# An antibody Fv against long neurotoxin LNTX-2

The starting design was an antibody Fv whose heavy and light chains closed around a loop of long neurotoxin LNTX-2 from Demansia vestigiata. All complexes described here were modeled, and every binding outcome is a prediction drawn from them.

Target sequence: RTCLKTPEVKSEPCPPGQEVCYTKAWRDRMCSFRGKVIELGCAATCPRQEPGKEITCCSTDDCNTHP

Starting design: VH: QVQLVQSGAEVKKPGSSVKVSCKASGGSFIRYVYGWVRQAPGQGLEWVGSVIPIDDDTNYARKFQGRVTITADKSSNIAYMELTSLRFEDTAVYYCARTRVYYGLSPSDRLDSDSVVWGQGTTVTVSS VL: QSALTQPPSASGSPGQSVTISCTGTYNNIGDHNSVSWYQQHAGKVPKLMIFEVSKRPSGVPDRFSGSKSGNTASLTVSGLQAEDEADYYCSSLDIKIDDLVFGGGTKLTVL

A model of the two together, with the target as the first chain:
Amino acid sequence: RTCLKTPEVKSEPCPPGQEVCYTKAWRDRMCSFRGKVIELGCAATCPRQEPGKEITCCSTDDCNTHP
Amino acid sequence: QVQLVQSGAEVKKPGSSVKVSCKASGGSFIRYVYGWVRQAPGQGLEWVGSVIPIDDDTNYARKFQGRVTITADKSSNIAYMELTSLRFEDTAVYYCARTRVYYGLSPSDRLDSDSVVWGQGTTVTVSS
Amino acid sequence: QSALTQPPSASGSPGQSVTISCTGTYNNIGDHNSVSWYQQHAGKVPKLMIFEVSKRPSGVPDRFSGSKSGNTASLTVSGLQAEDEADYYCSSLDIKIDDLVFGGGTKLTVL
């Protein structure tokens, strides 16, 4: 499996057993004007939902595109 | 370079609505947060809310919840703020401003010299 | 009424240092480092001078500095110049109400 990974937003091979690509987005406490932070990576299963974070998952190579 | 150009001054009656536009030029529209801040005559700055065009994520200050709608038109690169049920105390200059979306960076290095760009302001006067 | 308390005015002579305070609560200043400072000359739009308590955007002179202690943030302008005469506003995220909050502003006069 390959997924896009932050911070460089480039396709990288996932560790063995990590077949899920994810996007995690939230408003950072440090950012002016309630700015957004986006994290992209690999996981074994879709990361658990967290308060204040939007998490989406997909299972094809590099599917976690963020414009 | 990004420039934010806002629509012109408006005079409105109590109970009506106003929709202020904020046109972005000279940069990528969708990779920013567009915030709205107002300033009543002789007073300080007040948060209204924001939109993030990438996913239409919005945030509205509690004071304006239910009266404000903030949108983004990705095809024209225009952000909008609409405020309804206008009151005399809504008389203010309304500014749009933008800051960037961050990709997995440390919180400690989020801004640089051109991270916050302001529109010229739009005067909204609520008068009977 | 502002969620962050600033003195309404401050003054100093050219070459002196002036410090402007911004007092809030644990939920908006003490817990985290989201304090920003904005400069606004009369009739002009605000300009970001300090973010994340103490960081200066590129192009802002190093005579502008920020700090915080407990629930009070401070903006210090050293080597005061006539062009520093303006209104100064602090802002921060209040994590209890999930809103950005601003101070009431400080009018800085250069004597």

Numbering runs sequentially along each chain. Toxin Phe33 sat between the chains, among heavy Val37, Trp47, Ala97, Thr99, Val116 and Trp118 and light Leu100. In CDR-H3, heavy Tyr102 and Gly104 paired backbone to backbone with the toxin strand carrying Lys36 and Ile38. Heavy Asp55 and Asp57 formed salt bridges with toxin Lys36, and Asp57 also reached toxin Arg27. Light Asp31 and Asp98 paired with toxin Arg29 and Arg34, respectively.

Each candidate was made from, and compared with, the best design so far, called the parent.

## Around toxin Lys36, Ile38 and Met30

Candidate 1 carried heavy R31N in CDR-H1 and heavy I52V in CDR-H2, and predicted binding was improved. Arg31 had packed against toxin Pro67 and hydrogen-bonded to its backbone, whereas Asn31 made no lasting contact. The smaller Val52 still lay against toxin Lys36, which gained packing from heavy Val33 and lost it from heavy Asp57. These contacts did not clearly explain the gain. Both swaps were carried forward.

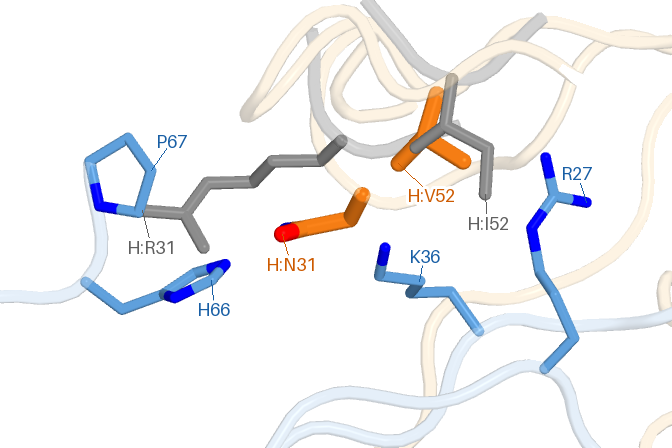
Heavy I52V and R31N, with old side chains in gray, new ones in orange, and toxin Arg27, Lys36, His66 and Pro67 in blue. The close-ups each come from a single predicted structure, whose polar contacts are dashed; some don't hold up in repeat predictions, and the text doesn't count them.

Candidate 2 combined heavy Y103H with light L100A, for a large predicted loss. Tyr103 had covered toxin Val9 and Ile38, and Leu100 in CDR-L3 had lined the pocket for toxin Phe33. No reliable pose emerged. Both swaps removed nonpolar surface, a plausible cost at either site, and the parent was kept.

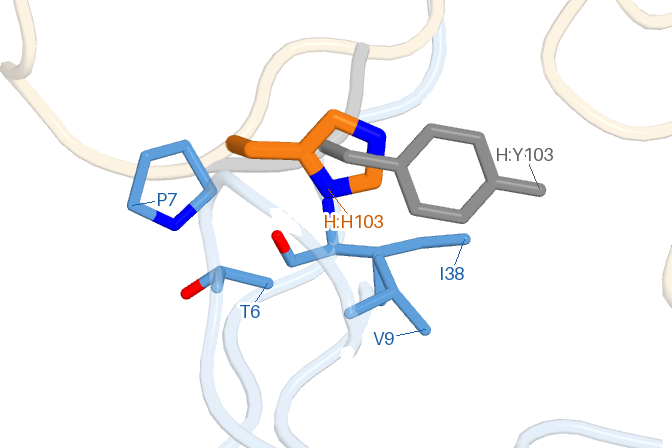
Heavy Y103H with toxin Thr6, Pro7, Val9 and Ile38.

With heavy R100K and light E52M, candidate 3 had higher predicted affinity and became the parent. Lys100, like the arginine, only grazed toxin Gly35 and Lys36. In CDR-L2, Met52 replaced a charged side chain against toxin Met30, while heavy Thr99 and light Asn33 lost packing on toxin Phe33 and Met30, respectively. A nonpolar neighbor may have suited Met30 better, though neither swap was tested alone.

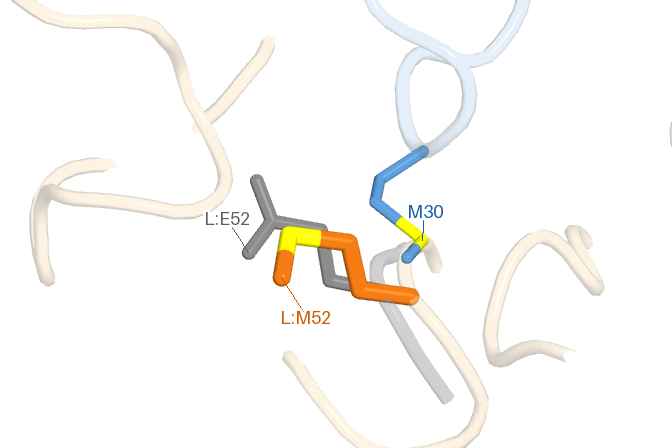
Light E52M beside toxin Met30.

Candidate 4, heavy V52E with heavy Y103F, was predicted to destabilize the complex greatly and was dropped. Val52 had rested on toxin Lys36, and Tyr103 on toxin Val9 and Ile38. Glutamate might seem a natural partner for lysine, but burying a charge can cost more than a salt bridge returns. With no trustworthy pose, that explanation could not be separated from the loss of the tyrosine hydroxyl.

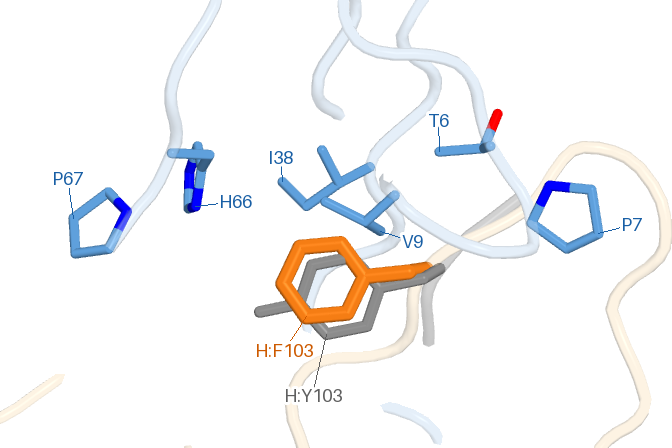
Heavy Y103F with toxin residues including Val9, Ile38 and His66.

Heavy V33Q and heavy K100S made candidate 5, whose predicted binding was reduced. In CDR-H1, Val33 had packed against toxin Gly35 and Lys36; Gln33 instead hydrogen-bonded to toxin Arg27 and the Phe33 backbone. Ser100 stayed at the fringe, and heavy Asp57 and Thr99 recovered their earlier packing. The new hydrogen bonds perhaps failed to repay the cost of stripping water from glutamine. Neither swap was kept.

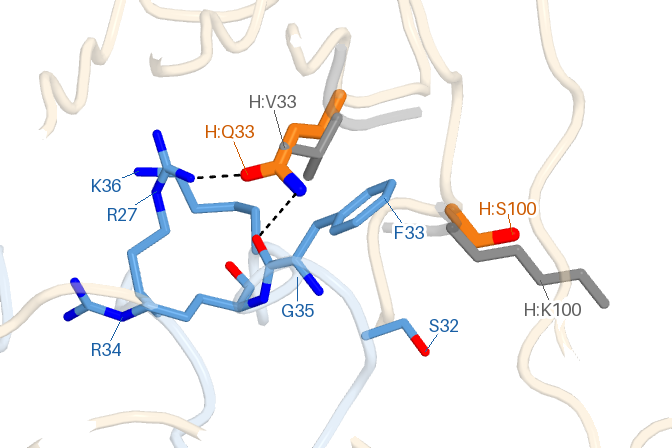
Heavy V33Q and K100S with toxin Arg27 and Ser32 through Lys36.

## The paired strand and the toxin's C-terminus

In candidate 6, heavy G104F and light D98G had a strongly negative predicted effect. Gly104 had shared a backbone hydrogen bond with toxin Ile38, and Asp98 a salt bridge with toxin Arg34. The Fv could not be placed with confidence. A ring may have crowded the paired backbones, while glycine offered the arginine no charge. The parent stayed.

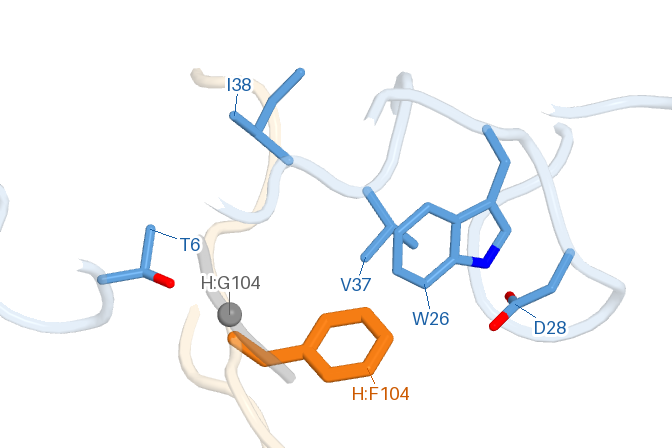
Heavy G104F with toxin Thr6, Trp26, Asp28, Val37 and Ile38.

Candidate 7 changed the same positions with heavy G104Y and light D98E, and predicted affinity was far lower. Again there was no dependable pose, although the charge that had faced toxin Arg34 was preserved. This cast suspicion on bulk at heavy position 104, but glutamate's extra length could also have mattered. The candidate was set aside.

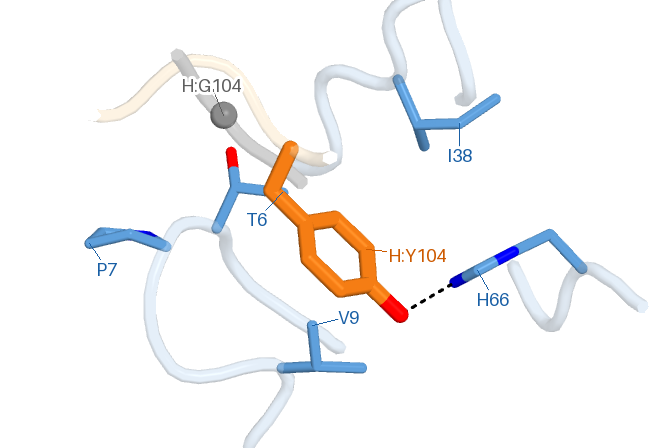
Heavy G104Y with toxin Thr6, Pro7, Val9, Ile38 and His66.

Candidate 8 paired heavy I54Y with light F51S and gave a predicted gain. In CDR-H2, Ile54 had touched toxin Ile38, His66 and Pro67. Tyr54 kept the first two, and heavy Ile30 now also met His66. The light framework swap removed only a glancing contact with toxin Ser32. An aromatic ring may have fitted better beside the histidine, but the credit belonged to the pair, and this became the parent.

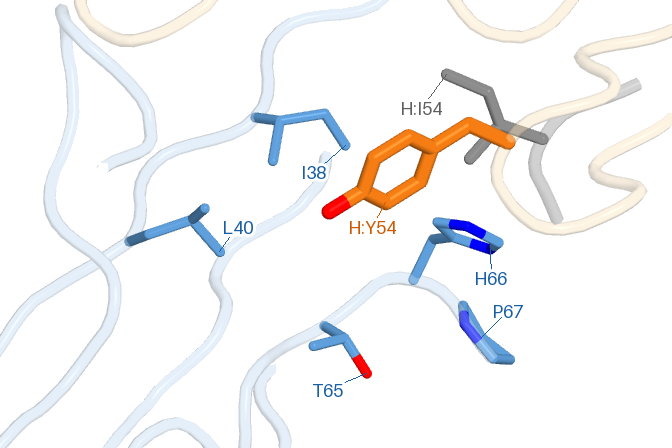
Heavy I54Y with toxin Ile38, Leu40, Thr65, His66 and Pro67.

Predicted binding was sharply reduced for candidate 9, which carried heavy Y103N and heavy V116I. Tyr103 had spanned toxin Thr6, Val9 and Ile38, whereas Asn103 reached only Thr6 and Pro7. Ile116 still met toxin Phe33. Despite new CDR-H2 contacts, heavy Ser50 lost its bond to toxin Arg27 and heavy Val33 its packing on toxin Lys36. Uncovering the nonpolar patch was one likely cost. The swaps were discarded.

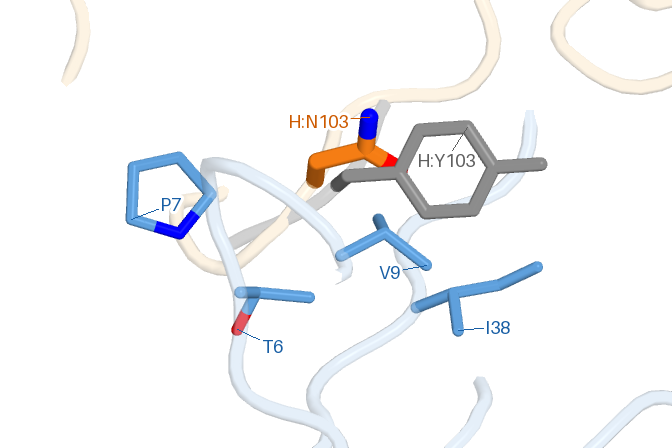
Heavy Y103N with toxin Thr6, Pro7, Val9 and Ile38.

Candidate 10 introduced heavy V52F and heavy Y102F, with a large predicted loss that left the parent in place. Phe52 still lay on toxin Lys36, and Phe102 kept the backbone pairing while touching toxin Cys31. Heavy Arg110 gained a salt bridge to toxin Asp28, but heavy Ser106 lost its hydrogen bond there, and heavy Tyr54 and Pro107 left toxin Ile38 and Cys31. Added bulk or the missing hydroxyl may have shifted the loops.

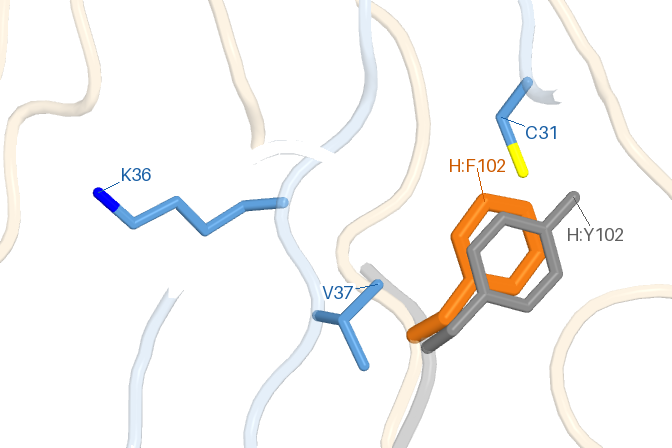
Heavy Y102F with toxin Cys31, Lys36 and Val37.

## Toxin Arg27 to Met30 and the CDR-H3 loop

Heavy D57T and heavy S106Y, in candidate 11, were predicted to destabilize the complex severely. Asp57 had bridged toxin Arg27 and Lys36, and Ser106 had hydrogen-bonded to toxin Asp28. Modeling gave no convincing pose. Threonine could not balance two positive charges, and tyrosine may have been too large for the serine's place. Neither went forward.

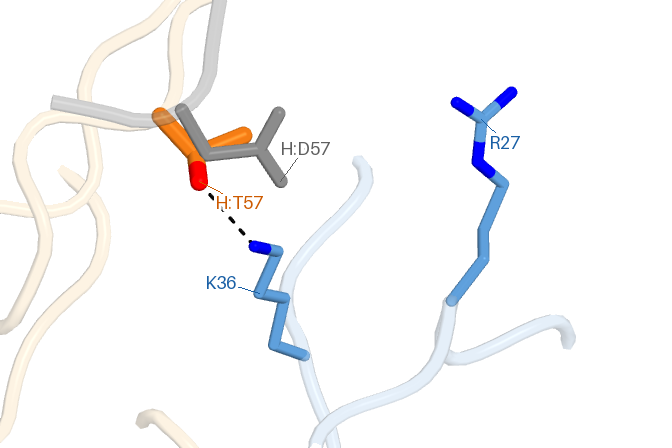
Heavy D57T with toxin Arg27 and Lys36.

Candidate 12 carried heavy G104T and heavy V116I; its predicted affinity was much lower, and it was dropped. The backbone bond to toxin Ile38 and the packing on toxin Phe33 both survived. Further along CDR-H3, however, heavy Ser106, Pro107 and Ser108 lost interactions with toxin Asp28, Cys31 and Met30. Glycine allows backbone angles that threonine resists, so the loop may have changed shape, although Ile116 could also have crowded the pocket.

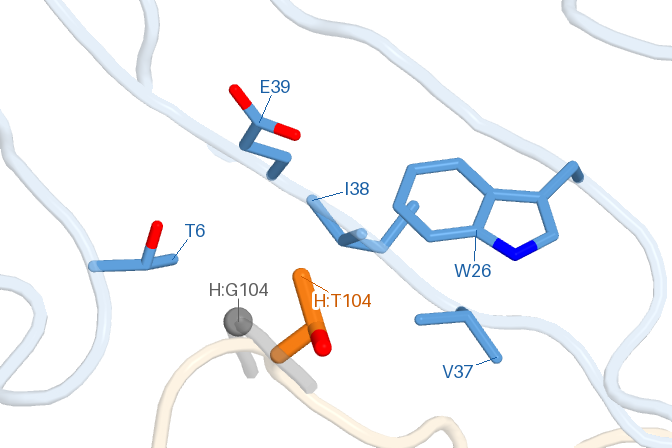
Heavy G104T with toxin Thr6, Trp26, Val37, Ile38 and Glu39.

For candidate 13, heavy S50Y with light S34T, the predicted effect was strongly negative. Ser50 in CDR-H2 had hydrogen-bonded to toxin Arg27, and Ser34 in CDR-L1 had sat against toxin Met30. Either site may have lacked room for a larger residue, but the pose was too uncertain to tell. The parent was retained.

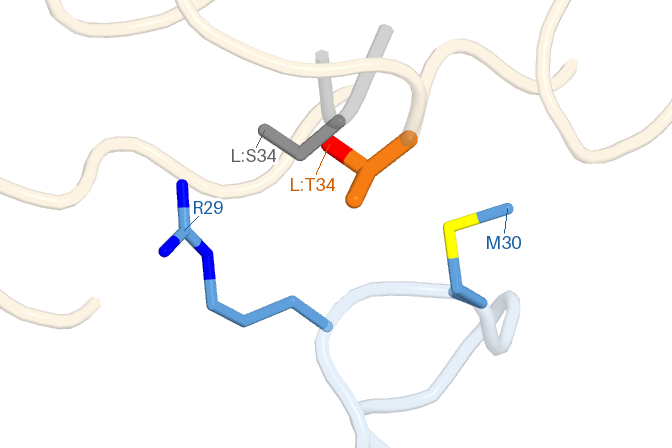
Light S34T with toxin Arg29 and Met30.

Candidate 14 joined heavy D57P to light N33T, and predicted binding was greatly reduced. No reliable pose was found. Since Asn33 had only brushed toxin Met30, the likelier cause was proline, which removed the charge facing toxin Arg27 and Lys36 and would constrain the backbone. Both swaps were left behind.

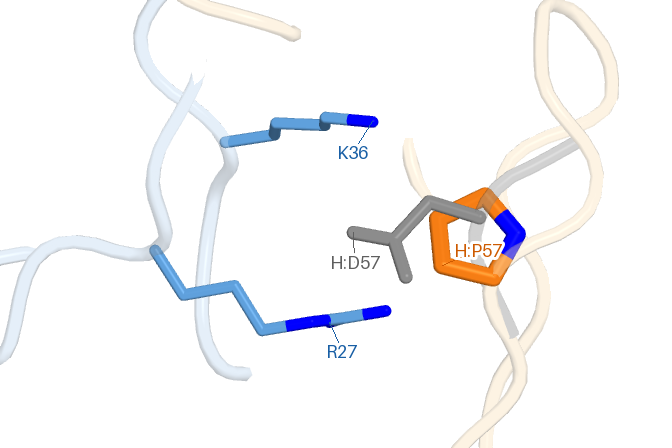
Heavy D57P with toxin Arg27 and Lys36.

Heavy S108G and light N33Q gave candidate 15 a lower predicted affinity, so the parent remained. Ser108 had hydrogen-bonded to toxin Asp28 and leaned on Met30, and Gly108 did neither. Heavy Ser106 also lost its bond to Asp28, while light Gln33 grazed toxin Arg29 instead of Met30. Losing both serine hydrogen bonds may have accounted for the decline.

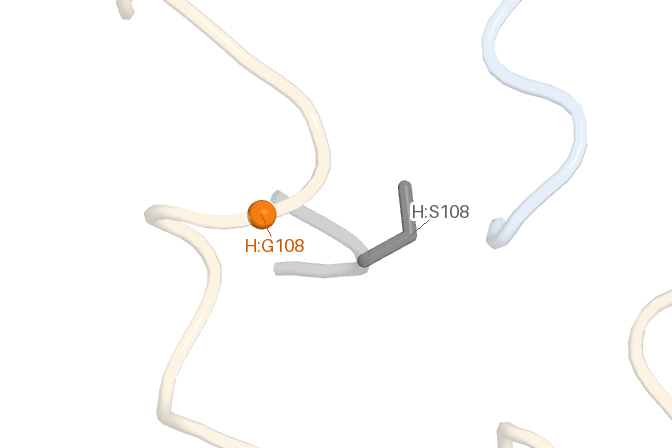
Heavy S108G, with the old binder laid onto the new pose and no toxin residue near enough to draw.

Candidate 16, with heavy S50W and heavy D57W, showed a large predicted loss and was not kept. Both original residues had engaged toxin Arg27, and Asp57 had also held toxin Lys36. The new arrangement could not be modeled confidently, but two bulky, uncharged rings were presumably a poor match for this basic patch.

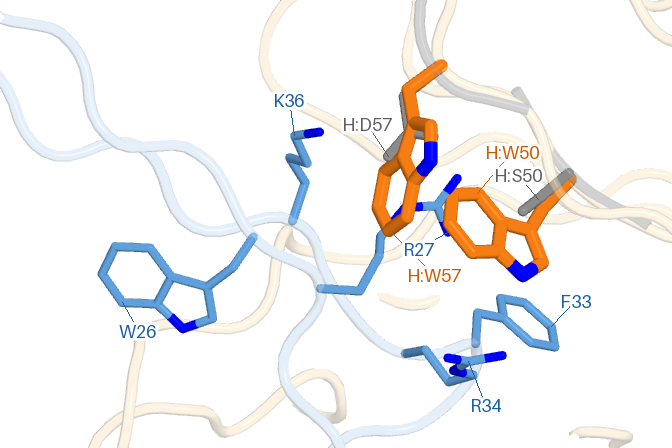
Heavy D57W and S50W laid onto the parent's pose, with toxin Trp26, Arg27, Phe33, Arg34 and Lys36.

In candidate 17, heavy G104D and light S34Y were predicted to destabilize the complex greatly. The small residues they replaced had met the toxin at the Ile38 backbone and at Met30. No credible pose resulted, so crowding at either site, or a charge beside nonpolar Ile38, remained conjecture. The parent stood.

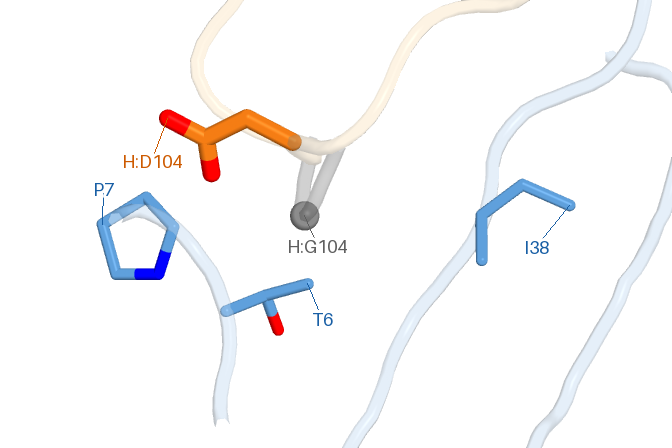
Heavy G104D with toxin Thr6, Pro7 and Ile38.

Candidate 18 combined heavy Y103W and heavy S108G, and predicted binding was essentially unchanged. Trp103 covered toxin Thr6, Val9 and Ile38 as tyrosine had. Gly108 again gave up toxin Asp28 and Met30, but this time heavy Ser106 kept its hydrogen bond. Either both swaps were tolerated or their effects canceled, and the parent was kept.

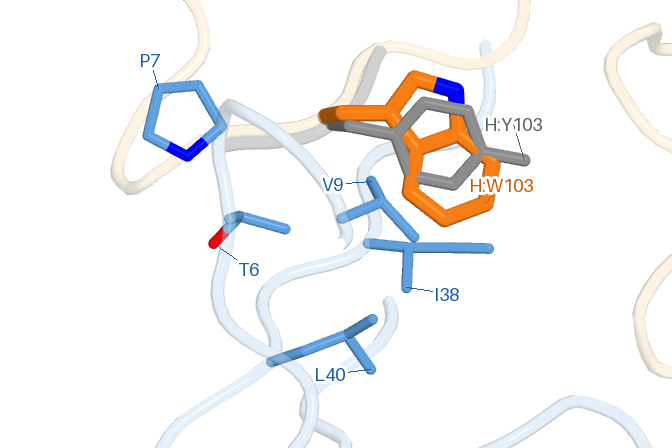
Heavy Y103W with toxin Thr6, Pro7, Val9, Ile38 and Leu40.

## The whole interface

The best design was candidate 8, carrying heavy R31N, I52V, I54Y and R100K with light F51S and E52M. Its predicted affinity was far higher than that of the starting design, and its interface was modeled with moderate confidence.

Final design: VH: QVQLVQSGAEVKKPGSSVKVSCKASGGSFINYVYGWVRQAPGQGLEWVGSVVPYDDDTNYARKFQGRVTITADKSSNIAYMELTSLRFEDTAVYYCARTKVYYGLSPSDRLDSDSVVWGQGTTVTVSS VL: QSALTQPPSASGSPGQSVTISCTGTYNNIGDHNSVSWYQQHAGKVPKLMISMVSKRPSGVPDRFSGSKSGNTASLTVSGLQAEDEADYYCSSLDIKIDDLVFGGGTKLTVL

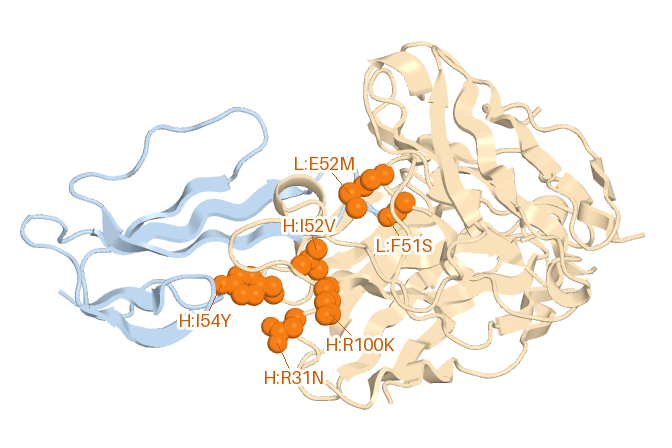
The final complex, with the toxin in pale blue, the Fv in pale orange, and side chains that differ from the start as orange spheres.

Because swaps always came in pairs, preferences at single positions were inferences. The predictions favored a largely nonpolar pocket between the chains for toxin Phe33, retaining heavy Val116 and light Leu100, and backbone pairing of heavy Tyr102 and Gly104 with toxin Lys36 and Ile38. They favored tyrosine, or possibly tryptophan, at heavy 103 over toxin Val9 and Ile38. Predicted gains came with compact heavy Val52 against toxin Lys36, aromatic heavy Tyr54 beside toxin His66, and nonpolar light Met52 on toxin Met30.

Around that core, the favored designs met toxin Arg27, Arg29, Arg34 and Lys36 with aspartates at heavy 55 and 57 and light 31 and 98. They kept serines at heavy 50 for toxin Arg27, heavy 106 for toxin Asp28 and light 34 for toxin Met30. The predictions argued against enlarging those serines, removing the charge at heavy 57, shrinking heavy 103, or putting glutamate or phenylalanine at heavy 52. Most consistently, they favored leaving heavy Gly104 alone, since every side chain tried there accompanied a large predicted loss.